# A nanobody against a peptidoglycan binding-like domain

The target is a peptidoglycan binding-like domain-containing protein from Gammaproteobacteria.

Target sequence: MVSWPREDLPLSRSERIELQTLLSARQYDAGAPDGIIGANTRKAIRSAQQSFGWPADGYPTHELLENLRKPVGQ

Starting nanobody, numbered sequentially along the chain: QVQLVESGGGLVQAGGSLRLSCAASGFTSGIYLMYWYRQAPGKEREWVAAIIIVFNESEYADSVKGRFTISRDNAKNTVYLQMNSLKPEDTAVYYCYVLTGREYWGQGTQVTVSA

Predicted complex (target, then binder):
């Protein structure tokens, strides 16, 4: 059973803003860091996921945020 | 020229407190996101805390939640890390970090927490 316990709870508003800011700082065009996960943000998420060798599903997960927090080149 | 300068490190006994500062200069536009990292001997650098400066919102690693507080002086490009209830495992060099187009790191400040 894969549903409990899970680390895929929705990101908070502050976490979504941080995600958008990190994506933009890495030169992915994530749109404005307003906490709204729209088409531009999802496209940026897919691009980041591809660079990590992950499935590029565009989902704003905690695992994605944690990986983006790492210094570039880790 | 762009600089990040940490200060406030030192030696403190377990249970004590320290306040670190990160002063940023030379950036031509506002800094939107600033991180604190730390690196203990023999370990990789680990993320400690973030502040989203534009919205004055902060996030913390689980290991420091409730003990560390990140804040900003609105009149300055200076971010603070208040570290309370310090433990020996908090011993590390603490770095501030800005990612805006490229990475910018401070020189680091040593924090040593004795048992």
């Amino acid at each position: 059973m894969v549903s409990w316990p899970r680390e895929d709870l929705p990101l908070s508003r502050s976490e979504r803003i941080e995600l958008q800011t990190l994506l933009s700082a890495r030169q992915y065009d994530a749109g404005a860091p307003d906490g709204i996960i729209g088409a531009n943000t999802r496209k940026a998420i897919r691009s980041a996921q591809q660079s990590f060798g992950w499935p590029a599903d565009g989902y704003p997960t905690h695992e994605l945020l944690e990986n983006l927090r790492k210094p570039v080149g880790q | 020229q762009v600089q990040l300068v940490e200060s406030g490190g030192g030696l403190v006994q377990a249970g004590g407190s320290l306040r670190l500062s990160c002063a940023a200069s030379g950036f031509t536009s506002g800094i939107y996101l600033m991180y604190w990292y730390r690196q203990a001997p023999g370990k990789e650098r680990e993320w400690v805390a973030a502040i989203i400066i534009v919205f004055n919102e902060s996030e913390y690693a689980d290991s420091v939640k409730g003990r560390f507080t990140i804040s900003r002086d609105n009149a300055k490009n200076t971010v603070y890390l208040q570290m309370n209830s310090l433990k020996p495992e908090d011993t590390a060099v603490y770095y501030c970090y800005v990612l805006t187009g490229r990475e910018y790191w401070g020189q680091g400040t040593q924090v040593t927490v004795s048992a």

All structures and binding outcomes here are computed predictions, not laboratory measurements.

## 1. L33F, F55N and G101R

L33F, F55N and G101R: a worse binder than the starting design, by prediction. Before the swaps, the binder's Leu33 in CDR1 rests against target Thr21 and Leu22, and its Phe55 in CDR2 covers target Ile17, while Gly101 in CDR3 has no stable partner. The variant cannot be placed reliably on the target. A rigid ring at 33 may crowd the helix, and a polar asparagine may suit Ile17 poorly, but the effects cannot be separated.

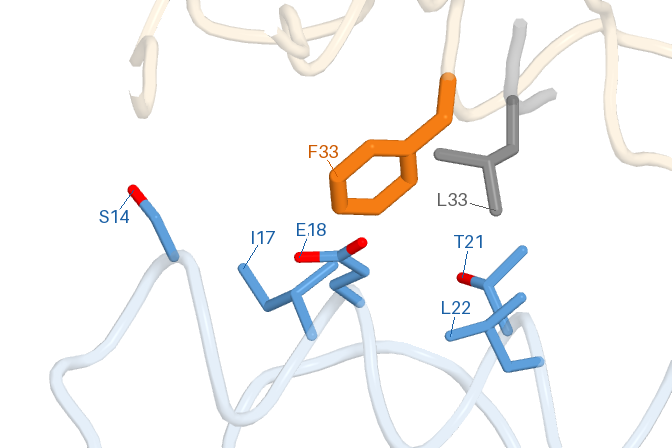
L33F near target Ile17, Glu18, Thr21 and Leu22, with the old side chain gray, the new one orange and target residues blue. Dashes in these pictures mark polar contacts in a single prediction; only those that persist from model to model count as bonds in the text.

## 2. G30P, V54I and F55V

With G30P, V54I and F55V, predicted affinity improves. In CDR2, Val54 has no consistent contact, whereas the longer Ile54 just reaches target Ile17 and Pro33. Val55 keeps the contact that phenylalanine makes with target Ile17, so an aromatic ring appears unnecessary there. Position 30 in CDR1 stays clear of the target, though proline could stiffen the loop. No single swap can take the credit, and all three carry forward.

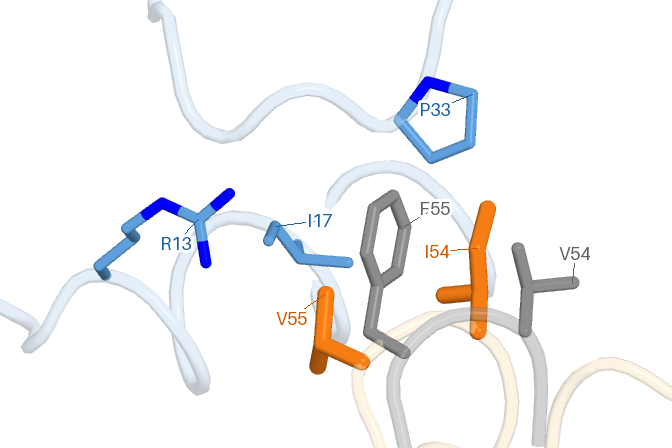
F55V and V54I beside target Arg13, Ile17 and Pro33.

## 3. L33D and E103Q

With L33D and E103Q, the modelled association seems to deteriorate sharply, and no dependable pose emerges. In the best design so far, Leu33 lies against target Glu18, Thr21 and Leu22. Glu103 in CDR3 touches target Pro71 and Val72 and hydrogen-bonds to the Val72 backbone. Glutamine can still form hydrogen bonds, so aspartate is the likelier culprit: it would put a negative charge beside Glu18 and remove nonpolar cover from Leu22.

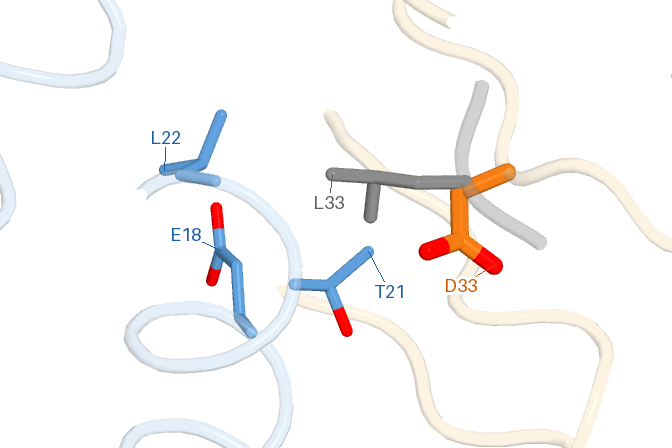
L33D, laid onto the earlier design's pose, with target Glu18, Thr21 and Leu22.

## 4. Y35W, Y97F and L99V

Predictions for Y35W, Y97F and L99V suggest poorer binding, with the pose left uncertain. Tyr35 in CDR1 hydrogen-bonds to target Glu18 and fits against target Leu22 and Arg69. Tryptophan is bulkier and lacks the hydroxyl, so it may disturb both roles. In CDR3, Tyr97 only grazes target Pro71 and Val72, while Leu99 meets target Ala25 and Val72, which a shorter valine might struggle to reach.

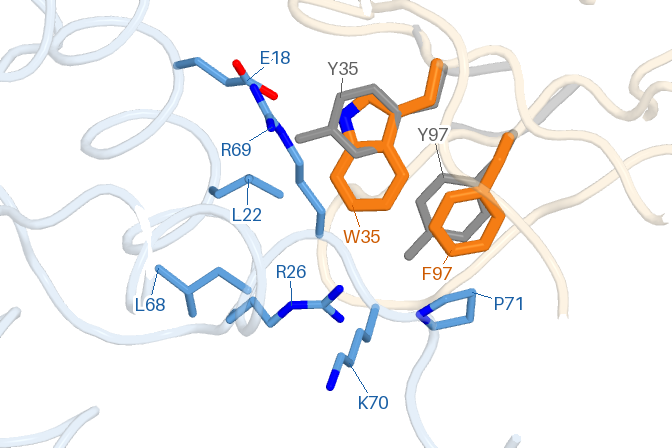
Y35W and Y97F among target residues including Glu18, Leu22, Arg69 and Pro71.

## 5. Y35W, Y97N and E103Q

Y35W, Y97N and E103Q: a weaker predicted binder, again without a trustworthy pose. Asparagine removes the ring that brushes target Pro71 and Val72, and glutamine neutralizes Glu103 beside them. Tryptophan at 35 is the swap shared with design 4, which points to the fit between Tyr35 and target Glu18 without proving its importance.

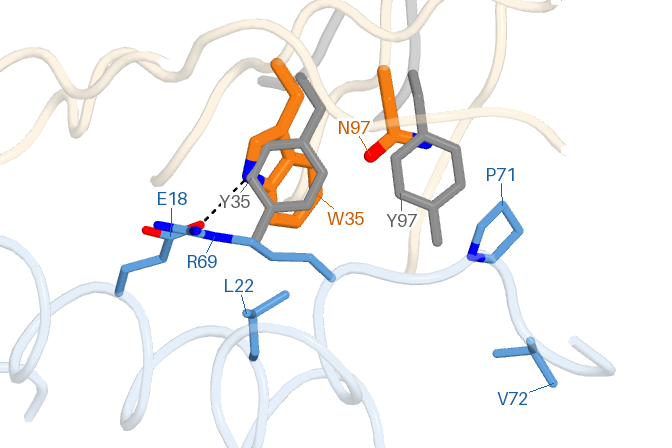
Y35W and Y97N with target Glu18, Leu22, Arg69, Pro71 and Val72.

## 6. Y32L and M34I

With Y32L and M34I, both in CDR1, predicted affinity improves greatly. Tyr32 only skims target Thr21, but Leu32 settles against it, plausibly because a compact aliphatic side chain fits the threonine's methyl group better. Neither methionine nor isoleucine at 34 engages the target, so any contribution there is probably indirect.

Elsewhere, the binder's Arg45 gains contact with target Pro71, and its Val55 with target Ser14. Its Glu59 no longer sits close to the like charge of target Glu18, while its Glu103 loses both the Pro71 contact and the hydrogen bond to Val72. Both swaps carry forward.

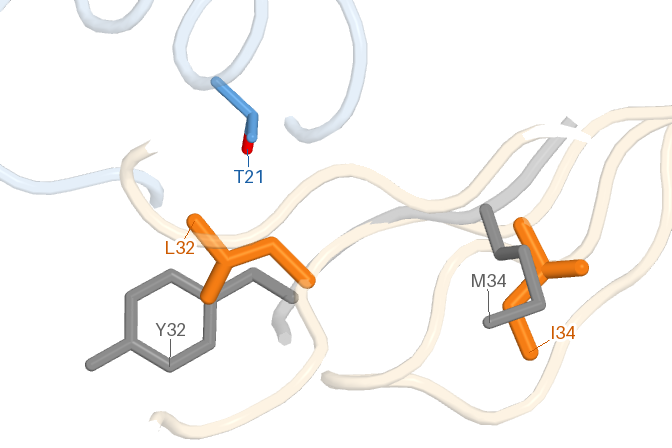
Y32L and M34I, shown with target Thr21.

## 7. G101R

With G101R, the modelled association seems to hold about level. Neither glycine nor arginine at this CDR3 position contacts the target consistently, so the added charge apparently finds no partner. The best design so far keeps Gly101.

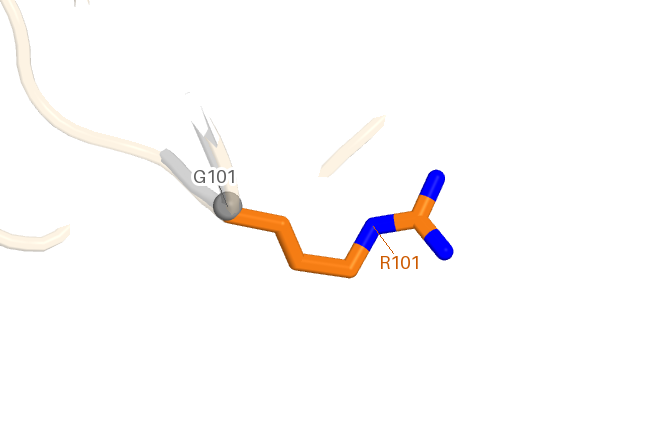
G101R, with no target residue close enough to draw.

## 8. Y35I, I54F and E59L

Predictions for Y35I, I54F and E59L suggest much poorer binding, and the complex has no well-defined pose. Isoleucine cannot make Tyr35's hydrogen bond to target Glu18. Leucine at 59 in CDR2 removes a negative charge near target Glu15, but also gives up Glu59's hydrogen bond to target Ser14. Phenylalanine adds bulk where Ile54 meets target Ile17 and Pro33. Leaving polar target groups without partners is a plausible cause, although no swap is isolated.

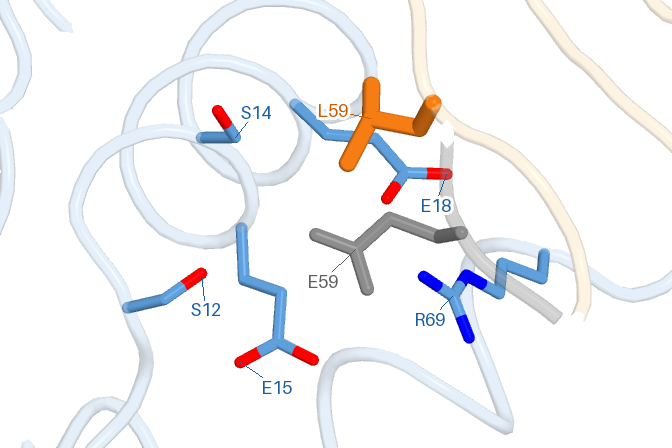
E59L near target Ser12, Ser14, Glu15, Glu18 and Arg69.

## 9. I31P

I31P: a far worse binder in prediction. Position 31 in CDR1 has no lasting target contact with either side chain. Even so, the binder's Arg45 loses target Pro71, its Val55 loses target Ser14, and its Glu59 again nears target Glu18. A second proline directly after Pro30 may alter the loop and shift the binder's seating.

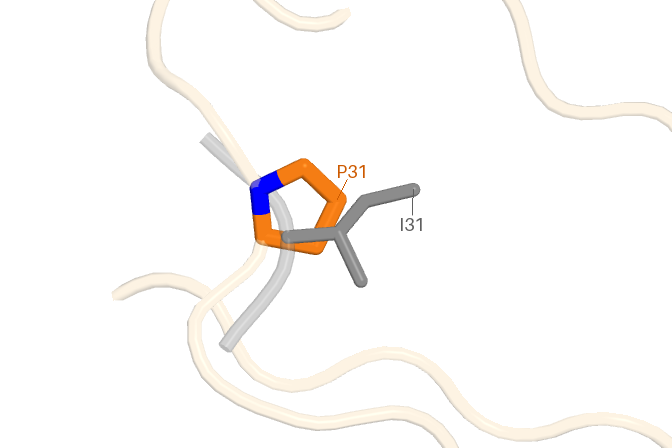
I31P, with no target residue within drawing range.

## 10. L32Y and I54V

With L32Y and I54V, each restoring a starting residue, predicted affinity worsens greatly. Tyr32 still lies against target Thr21, but Val54 loses target Pro33 and only brushes Ile17. The binder's Arg45 also leaves target Pro71, while its Glu103 regains the hydrogen bond to Val72. The result supports Leu32 and Ile54 as a pair without ranking them.

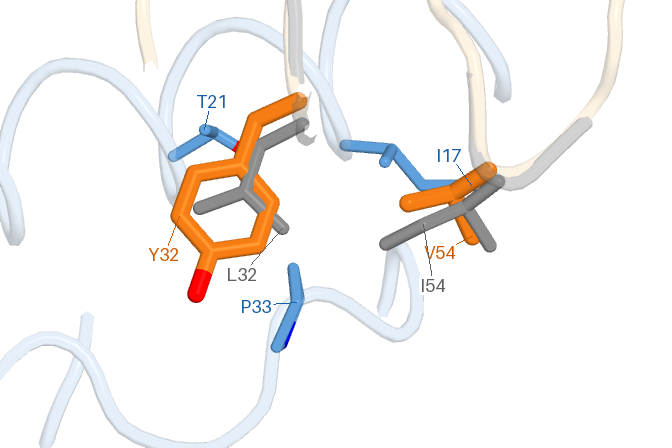
I54V and L32Y with target Ile17, Thr21 and Pro33.

## 11. V55Y

With V55Y, the modelled association seems to deteriorate severely. Val55 touches target Ser14, whereas tyrosine reaches target Arg13 and Ile17 and hydrogen-bonds to the backbone of target Pro33. The binder's Glu57 gains a salt bridge with Arg13, and its Glu103 bonds to Val72 again.

However, Ile54 loses Pro33, Glu57 loses its hydrogen bond to Ser14, and Arg45 loses Pro71. The large ring seems to win new interactions at the expense of its neighbors' fit.

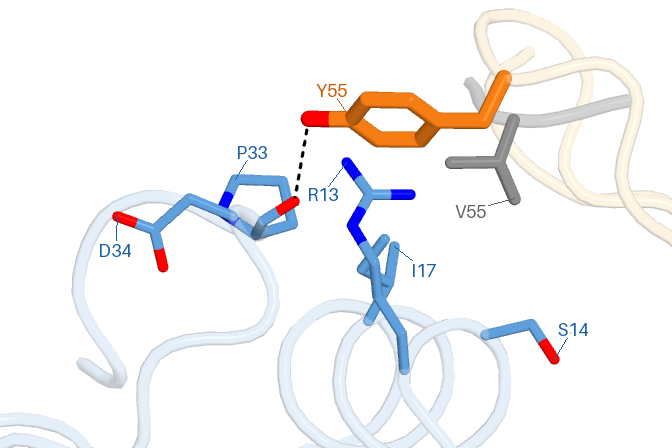
V55Y among target Arg13, Ser14, Ile17, Pro33 and Asp34.

## 12. I53A

Predictions for I53A suggest better binding. Neither side chain at this CDR2 position holds a contact with the target, so the contacts do not explain the gain. A smaller residue might let the loop bearing Ile54 and Val55 settle more comfortably. Ala53 joins the best design so far.

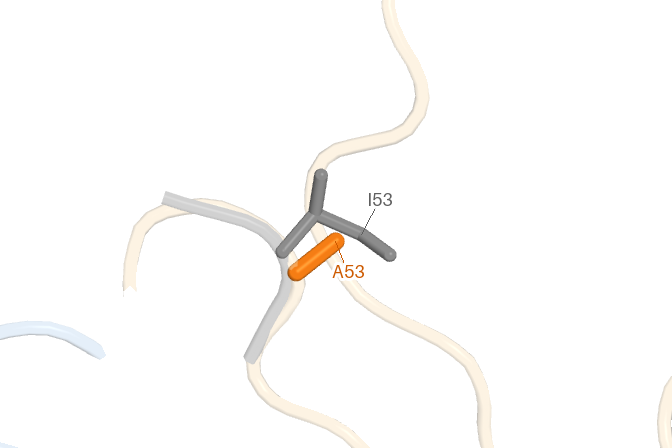
I53A, with no target residue near enough to show.

## 13. P30G, L33A and V55I

P30G, L33A and V55I: a much weaker predicted binder. Ala33 loses all of leucine's contacts with target Glu18, Thr21 and Leu22. Ile55 meets target Ser14 and Ile17 as valine does, and position 30 remains out of contact.

In the framework, Asp62 loses a salt bridge with target Arg6, and Lys65 moves away from that same positive charge. The binder's Glu59 gains a hydrogen bond to the backbone of target Glu15. The gap at 33 is the most direct explanation, though a more flexible Gly30 could contribute.

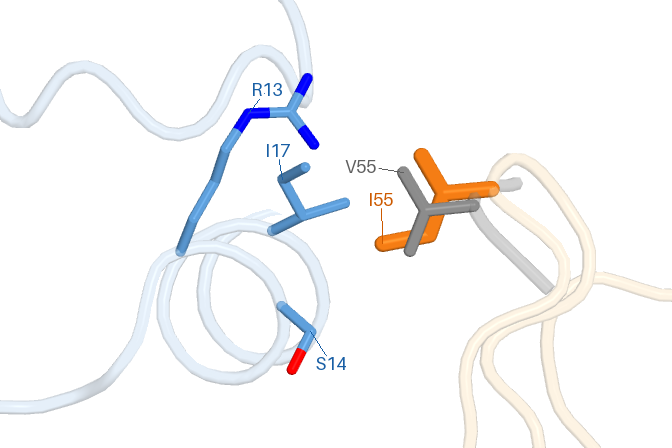
V55I beside target Arg13, Ser14 and Ile17.

## 14. I31P and G101R

With I31P and G101R together, predicted affinity is roughly maintained. Neither position engages the target before or after, and the contacts do not explain why proline looks tolerable here when it is costly in design 9. Neither swap is kept.

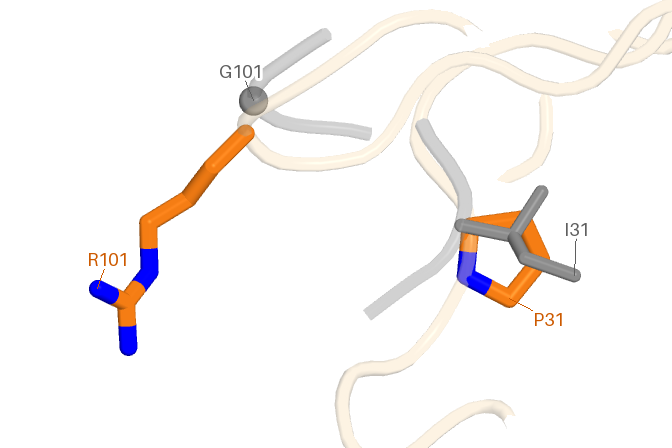
I31P and G101R, with no target residue close enough to draw.

## 15. I31P

With I31P alone, now alongside Ala53, the modelled association seems to deteriorate, though less steeply than in design 9. Position 31 again stays off the target. Any backbone penalty from proline appears to depend on the rest of the sequence, since the same swap paired with Arg101 shows no clear loss.

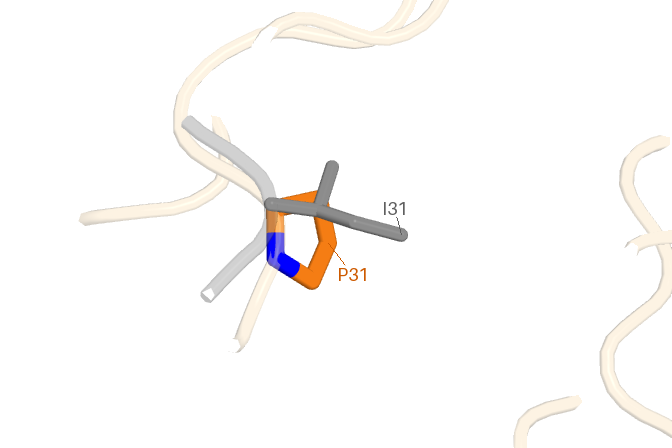
I31P, drawn without target residues because none is close.

## 16. I54W

Predictions for I54W suggest poorer binding. Tryptophan touches target Ile17 and Pro33 just as isoleucine does, so the list of partners does not explain the decline. The broad, rigid ring may simply fit this nonpolar site less well.

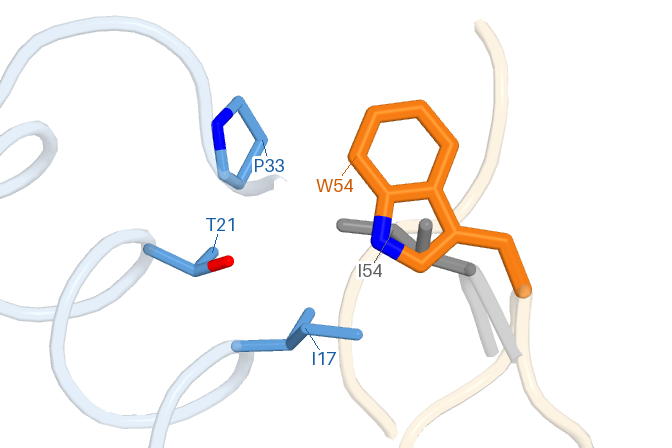
I54W with target Ile17, Thr21 and Pro33.

## What the target wants from a binder

Design 12 is the best overall. It carries G30P, Y32L, M34I, I53A, V54I and F55V, has a confidently modelled interface, and is predicted to bind far better than the start.

Final sequence: QVQLVESGGGLVQAGGSLRLSCAASGFTSPILLIYWYRQAPGKEREWVAAIIAIVNESEYADSVKGRFTISRDNAKNTVYLQMNSLKPEDTAVYYCYVLTGREYWGQGTQVTVSA

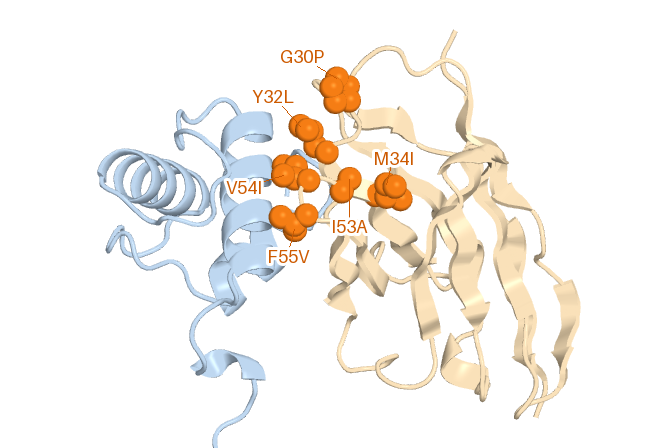
The whole final complex, with the target pale blue, the binder pale orange and side chains that differ from the start as orange spheres.

The predictions favor medium-sized aliphatic side chains along the target's helical surface. The binder's Leu32 meets Thr21, Leu33 spans Glu18, Thr21 and Leu22, Ile54 links Ile17 with target Pro33, and Val55 covers Ser14 and Ile17. Ile52 and Leu99 extend this cover to Glu18 and Ala25. Away from the target, Ala53 is favored on its own, while Pro30 and Ile34 are supported only in combination with other swaps.

The favored design also keeps its polar partners: Tyr35 for target Glu18, Glu59 for Ser14, Tyr37 for the Arg69 backbone, and Asp62 for Arg6. Its framework residues Trp47 and Trp105 rest on Arg69 and Pro71. None of these is tested alone.

The predictions disfavor tryptophan at 54, tyrosine at 55 and, less consistently, proline at 31. Every design that replaces Leu33 or Tyr35 also fares worse, though always with other swaps present. Against this target, a close nonpolar fit that preserves the existing polar pairs appears to matter more than added bulk or extra hydrogen bonds.